The target was the ribbon-helix-helix protein CopG domain-containing protein, possibly a single domain of it.

Target sequence: MSAGTPRHTIRVSDELWNEAHRKAVREGTSVSELIRIRLREYVAAPVEHRHTIADSLVYLVPHAFNDLHGPAAGTVELPLHLDWGPETSYTVVDDGSCSVLYQLTLQNSGSIEEICRIVHPARLTALWPTMILPARCRQLWENTFPQLPATREAKEHRSWTTLSA

Starting nanobody binder (numbered sequentially along the chain): QVQLQESGGGLVQAGGSLRLSCVASGRLSSNTFTVWFRQAPGKERKFVAAINDGGTFYAESVKGRFTISRDNAKNTVHLQMNSLKPEDTAVYYCHSLDFLRKKGYWGKGTQVTVSS

The predicted pose of the binder on its target:
């Protein structure tokens, strides 16, 4: 019941709206209630805490490192929901291109299966020390996979404004 | 919808400098990763440099010669290219990855030609 509450309008893509609506119905709630909850959380957050959107995002991590089976060579095309444009191809043998592909995939994918299909375990391990990831994303992956290098110590000794190979 | 536009390309002699700019026409989210790629004729597209709130990253072939920077007030990313070599000749593309919106955007490219 919304007696006395003013209405406000937001612009939202059909894809996001429909997915949110379906999930809300399955959980016994509404998109409007979800929005109110998130706004209350935002308003209640301490002002002195610099909250970045990246720090609050949900990051998916596979259950096992051996589940990663992406290509080690050639070109990967990303689905439109991960990247935009008529051509979203990344060459995996180029470390820079592959690093961008993995950073996009780890941060933006909506399924563990998709991550496992795109990411190669040896390529990820080799690139990990130089990938630029939100701290929470990096911590979740490192906590789950001891195979990944101890990149936090190496990064603490390097400038974030310049990375050397 | 965000649109990216590159500028600053052109013809320059080896050893010279150029400054590329990538301007976003719409508002990008705070969680945006901007990347420069380049593509020489008949070759695959290659990473050049990237920047986000946490730092910068460079391809080995341009390290020490190129500098990426961001001007958030102007919604612009720059690529300062010094000590240019003929092998730097390519079309340079700006690519912005907006992780909040889960979208990437490409510019149309700007030609850089380095003559000996």
């Amino acid at each position: 019941m919304s007696a006395g509450t003013p209405r406000h309008t937001i612009r939202v893509s059909d894809e996001l709206w429909n997915e949110a609506h379906r999930k809300a119905v399955r959980e016994g709630t509404s998109v409007s209630e979800l929005i109110r909850i998130r706004l209350r959380e935002y308003v209640a957050a301490p002002v002195e805490h610099r909250h970045t959107i990246a720090d609050s995002l949900v990051y998916l991590v596979p259950h096992a490192f051996n589940d990663l089976h992406g290509p080690a060579a050639g070109t990967v095309e990303l689905p439109l929901h991960l990247d935009w444009g008529p051509e979203t191809s990344y060459t995996v043998v180029d470390d820079g291109s592959c690093s961008v592909l993995y950073q996009l995939t780890l941060q933006n994918s909506g399924s563990i299966e998709e991550i496992c299909r795109i990411v190669h375990p040896a390529r990820l391990t080799a690139l990990w020390p130089t990938m630029i990831l939100p701290a929470r994303c990096r911590q979740l992956w490192e906590n789950t996979f001891p195979q990944l290098p101890a990149t936090r110590e190496a990064k603490e000794h390097r400038s974030w404004t310049t990375l050397s190979a | 919808q965000v649109q990216l536009q590159e500028s600053g390309g052109g013809l320059v002699q080896a050893g010279g400098s150029l400054r590329l700019s990538c301007v976003a026409s719409g508002r990008l989210s705070s969680n945006t990763f901007t990347v420069w790629f380049r593509q020489a004729p008949g070759k695959e597209r290659k990473f050049v440099a990237a920047i986000n709130d946490g730092g910068t990253f460079y391809a080995e072939s341009v390290k020490g010669r190129f500098t990426i920077s961001r001007d958030n007030a102007k919604n612009t990313v720059h690529l300062q290219m010094n000590s240019l070599k003929p092998e730097d000749t390519a079309v340079y593309y700006c690519h912005s990855l907006d992780f909040l919106r889960k979208k990437g955007y490409w510019g149309k490219g700007t030609q850089v030609t380095v003559s000996s």

All structures and binding effects described here were predicted by computation, and none was measured in a laboratory.

In our computational screen, the binder edits Ser30Ala and Gly104Leu were together predicted to leave binding about the same. Position 30, in CDR1, made no steady contact with either side chain. In CDR3, leucine packed against target Trp84, which glycine had only grazed, and the pose shifted. The added hydrophobic contact brought no evident benefit, and the starting sequence remained the working design.

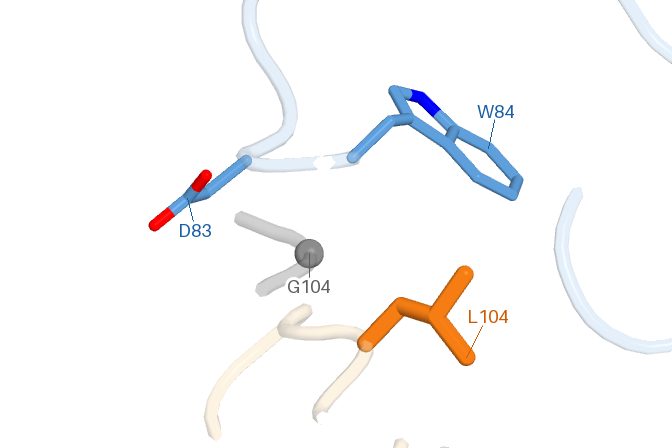
Gly104Leu beside target Asp83 and Trp84, with the old side chain gray, the new one orange and target residues blue. Dashes in these pictures mark polar contacts in a single prediction; the text goes by what most predictions agree on, which may be fewer bonds.

Asn52Thr with Phe57Lys, both in CDR2, was expected to improve binding. Thr52 packed against target Ile132, which asparagine had scarcely reached. Phe57 had rested on target Thr130 and Ile132; lysine stayed against Thr130 and hydrogen-bonded to it and to target Ser99, while binder Lys102 left target Asn108. A flexible hydrogen-bond donor may have suited these hydroxyl-bearing residues, although neither edit was tested alone. Both entered the working design.

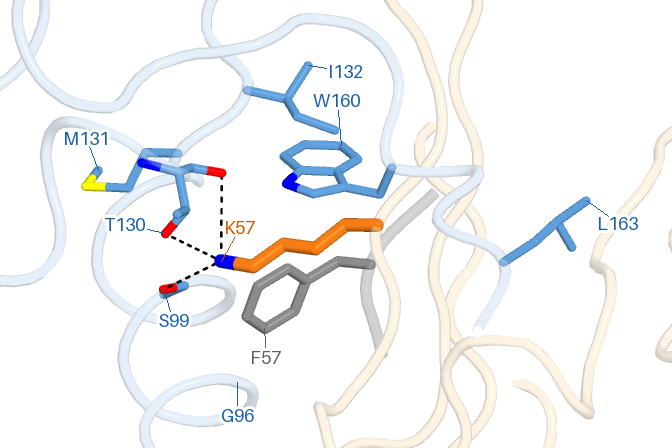
Phe57Lys near target Ser99, Thr130 and Ile132.

For Gly54Ser with Gly104Lys, the model predicted impaired binding. Serine in CDR2, like glycine, only brushed target Ile132. In the working design, binder Gly104 formed a backbone-to-backbone hydrogen bond with target Gly85; lysine instead packed against target Leu104. The pose shifted, and binder Leu97, Phe99 and Leu100 lost packing on target Trp84, Leu104 and Ile53, respectively. This disturbance of CDR3 plausibly explained the decline, and the pair was discarded.

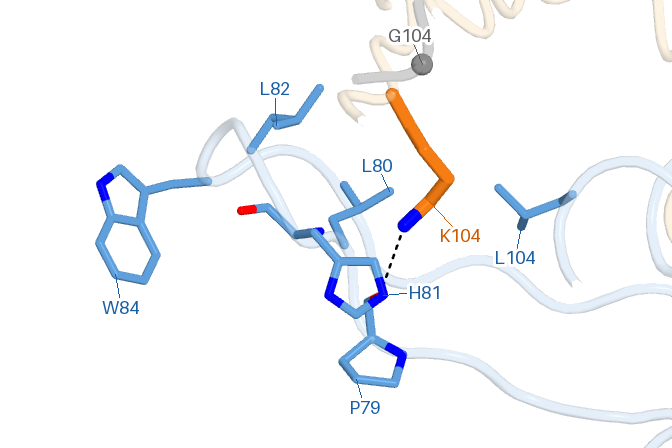
Gly104Lys near target Leu82, Trp84 and Leu104.

Carrying Gly54Arg and Phe99His, the binder was expected to bind less readily. Gly54 had made little contact, but Phe99 in CDR3 had packed against target Trp84, Gln103, Leu104 and Gln107, with its backbone hydrogen-bonded to Asn108. The variant could not be placed reliably, so the cause remained uncertain, though a smaller, more polar ring may have covered this surface poorly. Neither edit was retained.

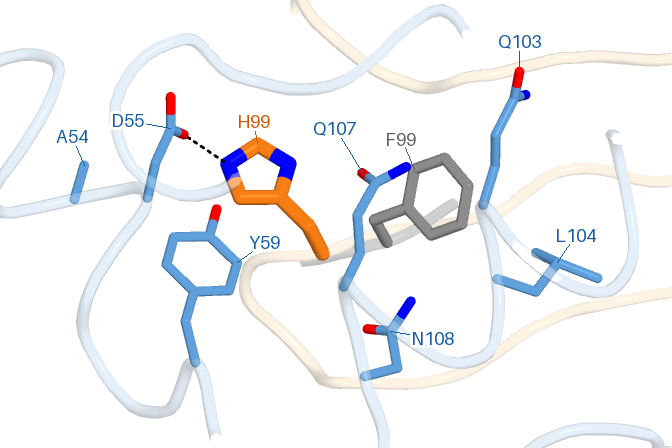
Phe99His with target Gln103, Leu104, Gln107 and Asn108.

The single CDR1 edit Phe33Met was predicted to strengthen binding greatly. Phenylalanine had packed against target Gln103 and Ile132, whereas methionine lay against Val100 and Gln103, both helical residues. Its flexible, unbranched side chain may have fitted the helix better than a rigid ring. The gain came despite lost framework contacts from binder Phe37, Glu44 and Phe47 to target Ser97, Thr91 and Asp94, respectively. Met33 joined the working design.

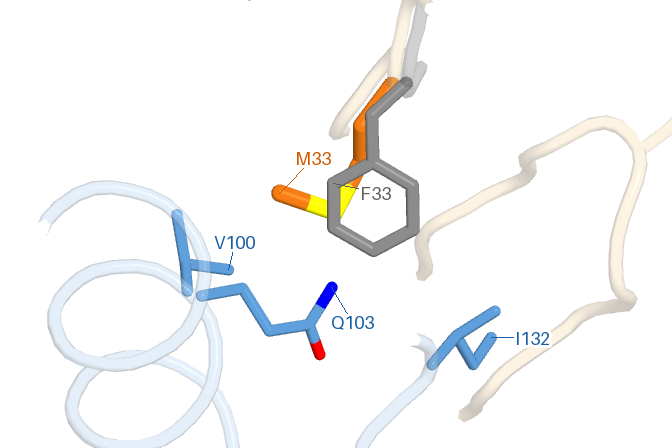
Phe33Met beside target Val100, Gln103 and Ile132.

Ser96Leu with Phe99Tyr, both in CDR3, was expected to impair binding. Neither residue at position 96 engaged the target steadily. Tyrosine preserved phenylalanine's packing on target Leu104 and Gln107 and its backbone hydrogen bond to Asn108, but no longer packed on Asn108. Binder Met33 lost target Gln103, and Lys57 exchanged its bond to target Ser99 for contacts with Ile132 and the Thr130 backbone. These mixed changes did not single out a cause, and the pair was dropped.

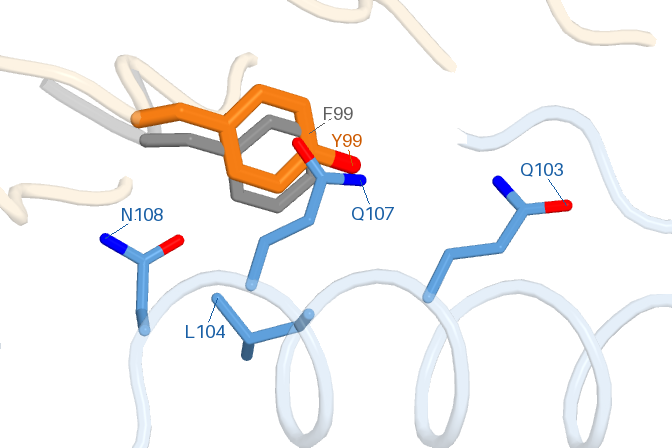
Phe99Tyr near target Leu104, Gln107 and Asn108, with the old binder laid onto the new pose.

Model output for Phe99Ser with Lys102Thr predicted severely impaired binding. Both CDR3 residues had packed against target Asn108, and Phe99 had also covered Leu104 and Gln107. No dependable pose emerged for the variant. Short polar side chains presumably could not span this helical surface, and the working design was kept.

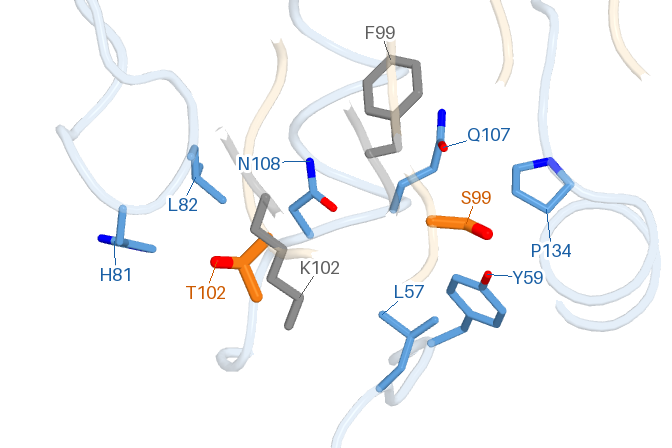
Phe99Ser and Lys102Thr with target Gln107 and Asn108.

With Gly54Asp, the binder was expected to bind much as before. Aspartate packed against target Leu133, where glycine had only skimmed Ile132. Binder Phe47 regained its backbone hydrogen bond to target Asp94, while Lys57 packed against target Ser99 instead of bonding to it. Position 54 thus appeared to tolerate a small acidic side chain without profiting from it. The edit was not adopted.

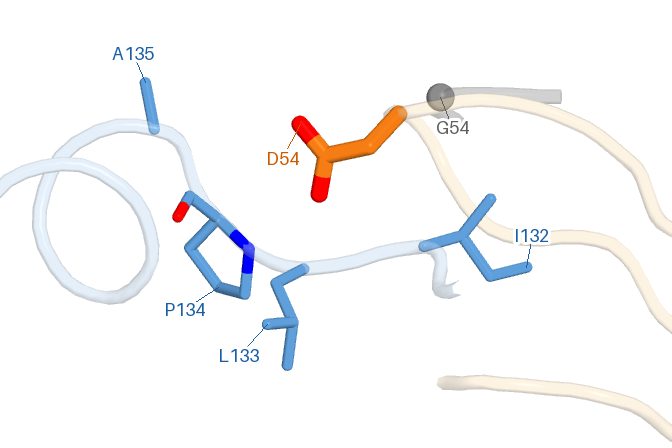
Gly54Asp beside target Ile132 and Leu133.

In the screen, Gly55Ser with Leu100Ile was predicted to leave binding essentially unchanged. Ser55 in CDR2 made fuller contact with target Ile132 than glycine had. Ile100 in CDR3 packed on target Ile53, whereas leucine had lightly touched Leu57, and binder Phe37 regained target Ser97. These contacts may have been too peripheral to matter, and neither edit was carried forward.

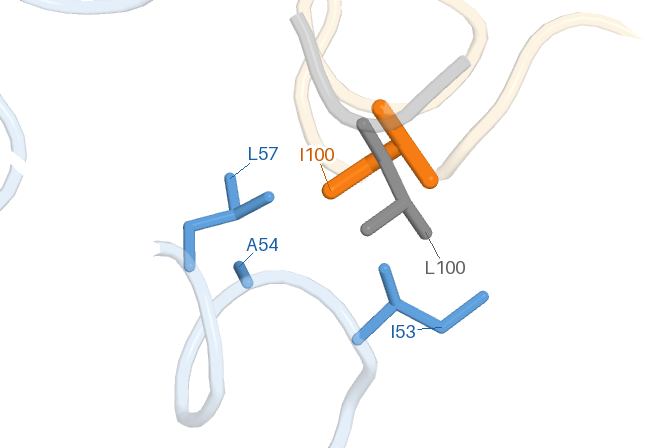
Leu100Ile near target Ile53, Ala54 and Leu57.

Gly55Gln made little difference to predicted binding. Glutamine also turned a glancing contact with target Ile132 into packing, and binder Phe37 again met target Ser97. A polar side chain against this hydrophobic residue apparently offered little, so the working design retained glycine.

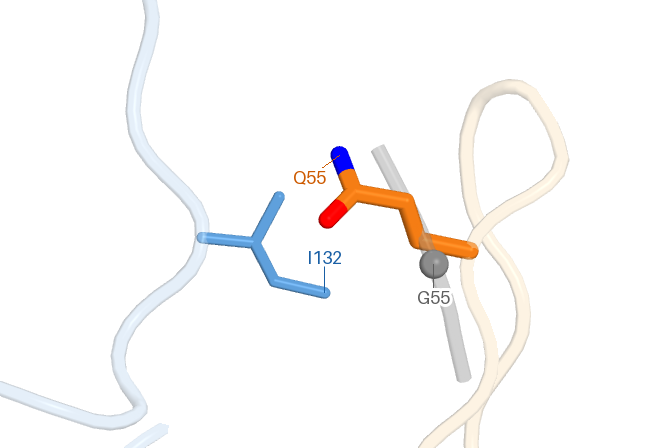
Gly55Gln beside target Ile132.

For Ser29Thr with Leu97Ala, the model predicted improved binding. Position 29 in CDR1 had no steady contact before or after. In CDR3, leucine had packed on target Trp84, whereas alanine lay against target Leu104. The pose shifted, bringing binder Phe37 onto target Tyr90, Ser97 and Val100, while Thr52 left target Ile132 and Lys57 lost hydrogen bonds to target Ser99 and Thr130. The smaller side chain may have let the framework settle closer, though its effect was not isolated. Both edits entered the working design.

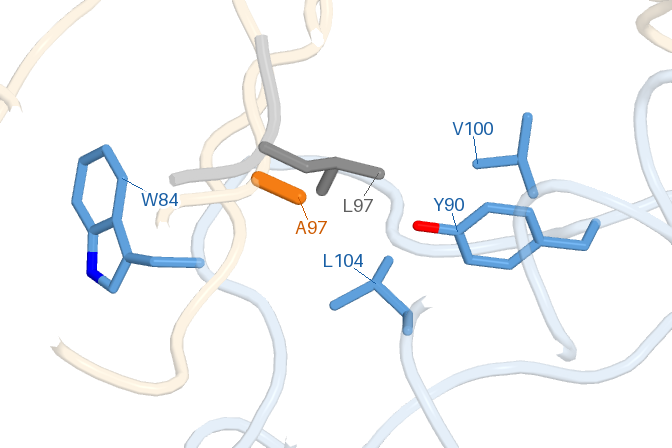
Leu97Ala among target Trp84, Tyr90, Val100 and Leu104.

Carrying Lys102Asn, the binder was expected to bind far less readily. In the working design, this lysine packed along target Asn108 and hydrogen-bonded to the Gln107 backbone; asparagine bonded only to Asn108. The pose shifted, and despite some new packing elsewhere, binder Phe37, Glu44 and Arg45 lost contacts with target Ser97, Thr91 and Glu87, respectively. Lysine's reach seemed important to this arrangement, and it was kept.

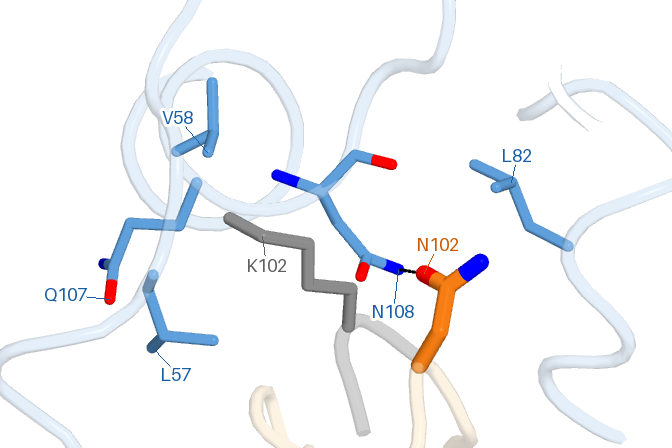
Lys102Asn beside target Gln107 and Asn108.

Val35Pro with Leu100Ile was predicted to weaken binding sharply. Val35 in CDR1 had packed on target Val100, and binder Leu100 on target Ala54 and Leu57, but the variant's pose was uncertain. Because Leu100Ile had been tolerated in an earlier background, proline was the likelier cause: it lacks a backbone amide hydrogen and could have distorted the nanobody's strand. The pair was discarded.

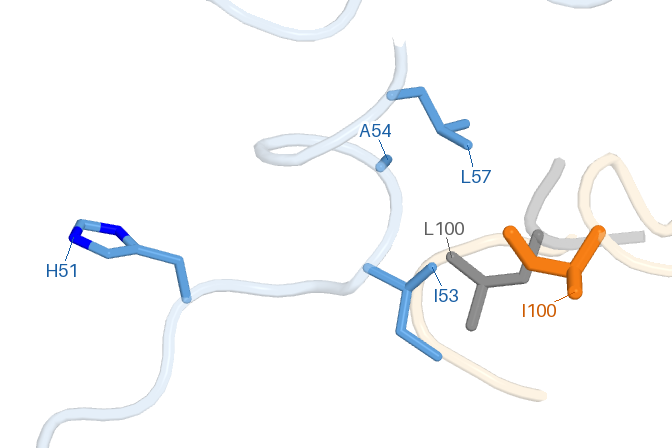
Leu100Ile with target Ile53, Ala54 and Leu57.

Thr29Ser with Lys57Trp was expected to impair binding severely. Position 29 still made no steady contact. Lysine had hydrogen-bonded to the target Thr130 backbone and packed on Ile132; tryptophan lost that bond and spread across target Ser99, Val100, Gln103 and Ile132. The pose shifted, and binder Met33 and Phe37 both left target Val100, gaining Leu104 and Thr88, respectively. The bulky ring may have displaced better-fitting neighbors. Neither edit was kept.

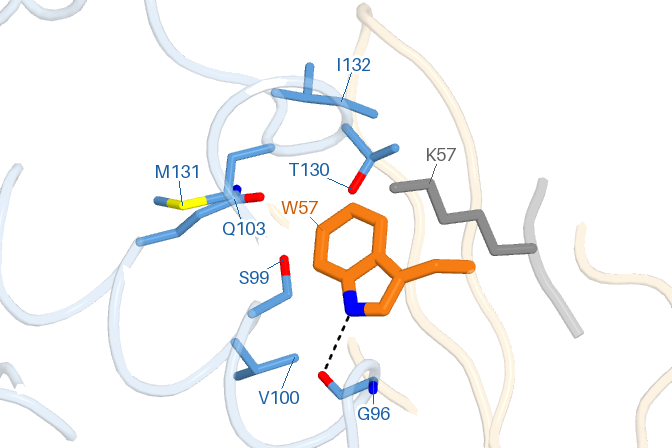
Lys57Trp among target Ser99, Val100, Gln103, Thr130 and Ile132.

Model output for Asp98Met with Phe99Glu predicted greatly impaired binding. In CDR3, Asp98 had only grazed target Asn108, while Phe99 had packed on target Gln107. The variant yielded no trustworthy pose. Replacing the ring with a carboxylate may have removed useful packing, but the edits could not be separated, and both were dropped.

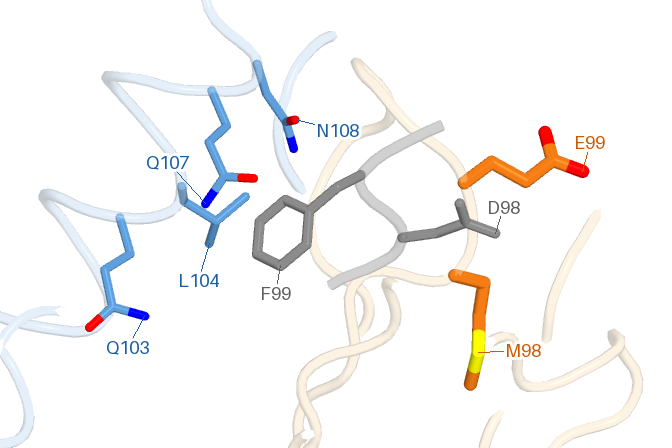
Phe99Glu and Asp98Met near target Gln107 and Asn108, with the variant laid onto the earlier design's pose.

The best design carried Ser29Thr, Phe33Met, Asn52Thr, Phe57Lys and Leu97Ala. It was predicted to bind far better than the start, with a confidently modelled interface.

Final sequence: QVQLQESGGGLVQAGGSLRLSCVASGRLTSNTMTVWFRQAPGKERKFVAAITDGGTKYAESVKGRFTISRDNAKNTVHLQMNSLKPEDTAVYYCHSADFLRKKGYWGKGTQVTVSS

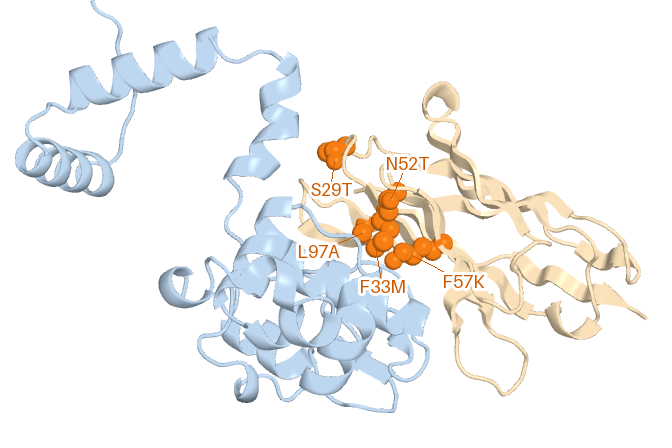
The whole final complex, with the target pale blue, the binder pale orange and side chains differing from the start shown as orange spheres.

Overall, the predictions favored close hydrophobic packing around target Val100 and Leu104, supplied by binder Met33, Val35, Phe37, Phe47 and a small Ala97. Methionine at 33 was the only individually isolated gain. Long lysines were preferred at binder 57 and 102, reaching the backbones of target Thr130 and Gln107, as was phenylalanine at 99, against Gln107. Binder His95 hydrogen-bonded to target Asp83 and Tyr90, Arg45 formed a salt bridge with Glu87, and the backbones of Gly104 and Trp106 paired with the target loop around Trp84.

The predictions disfavored shortening binder Lys102 and, on the evidence of paired edits, replacing Phe99 or introducing proline at 35, tryptophan at 57 or lysine at 104. Extra contacts from binder positions 54 and 55 brought no predicted benefit.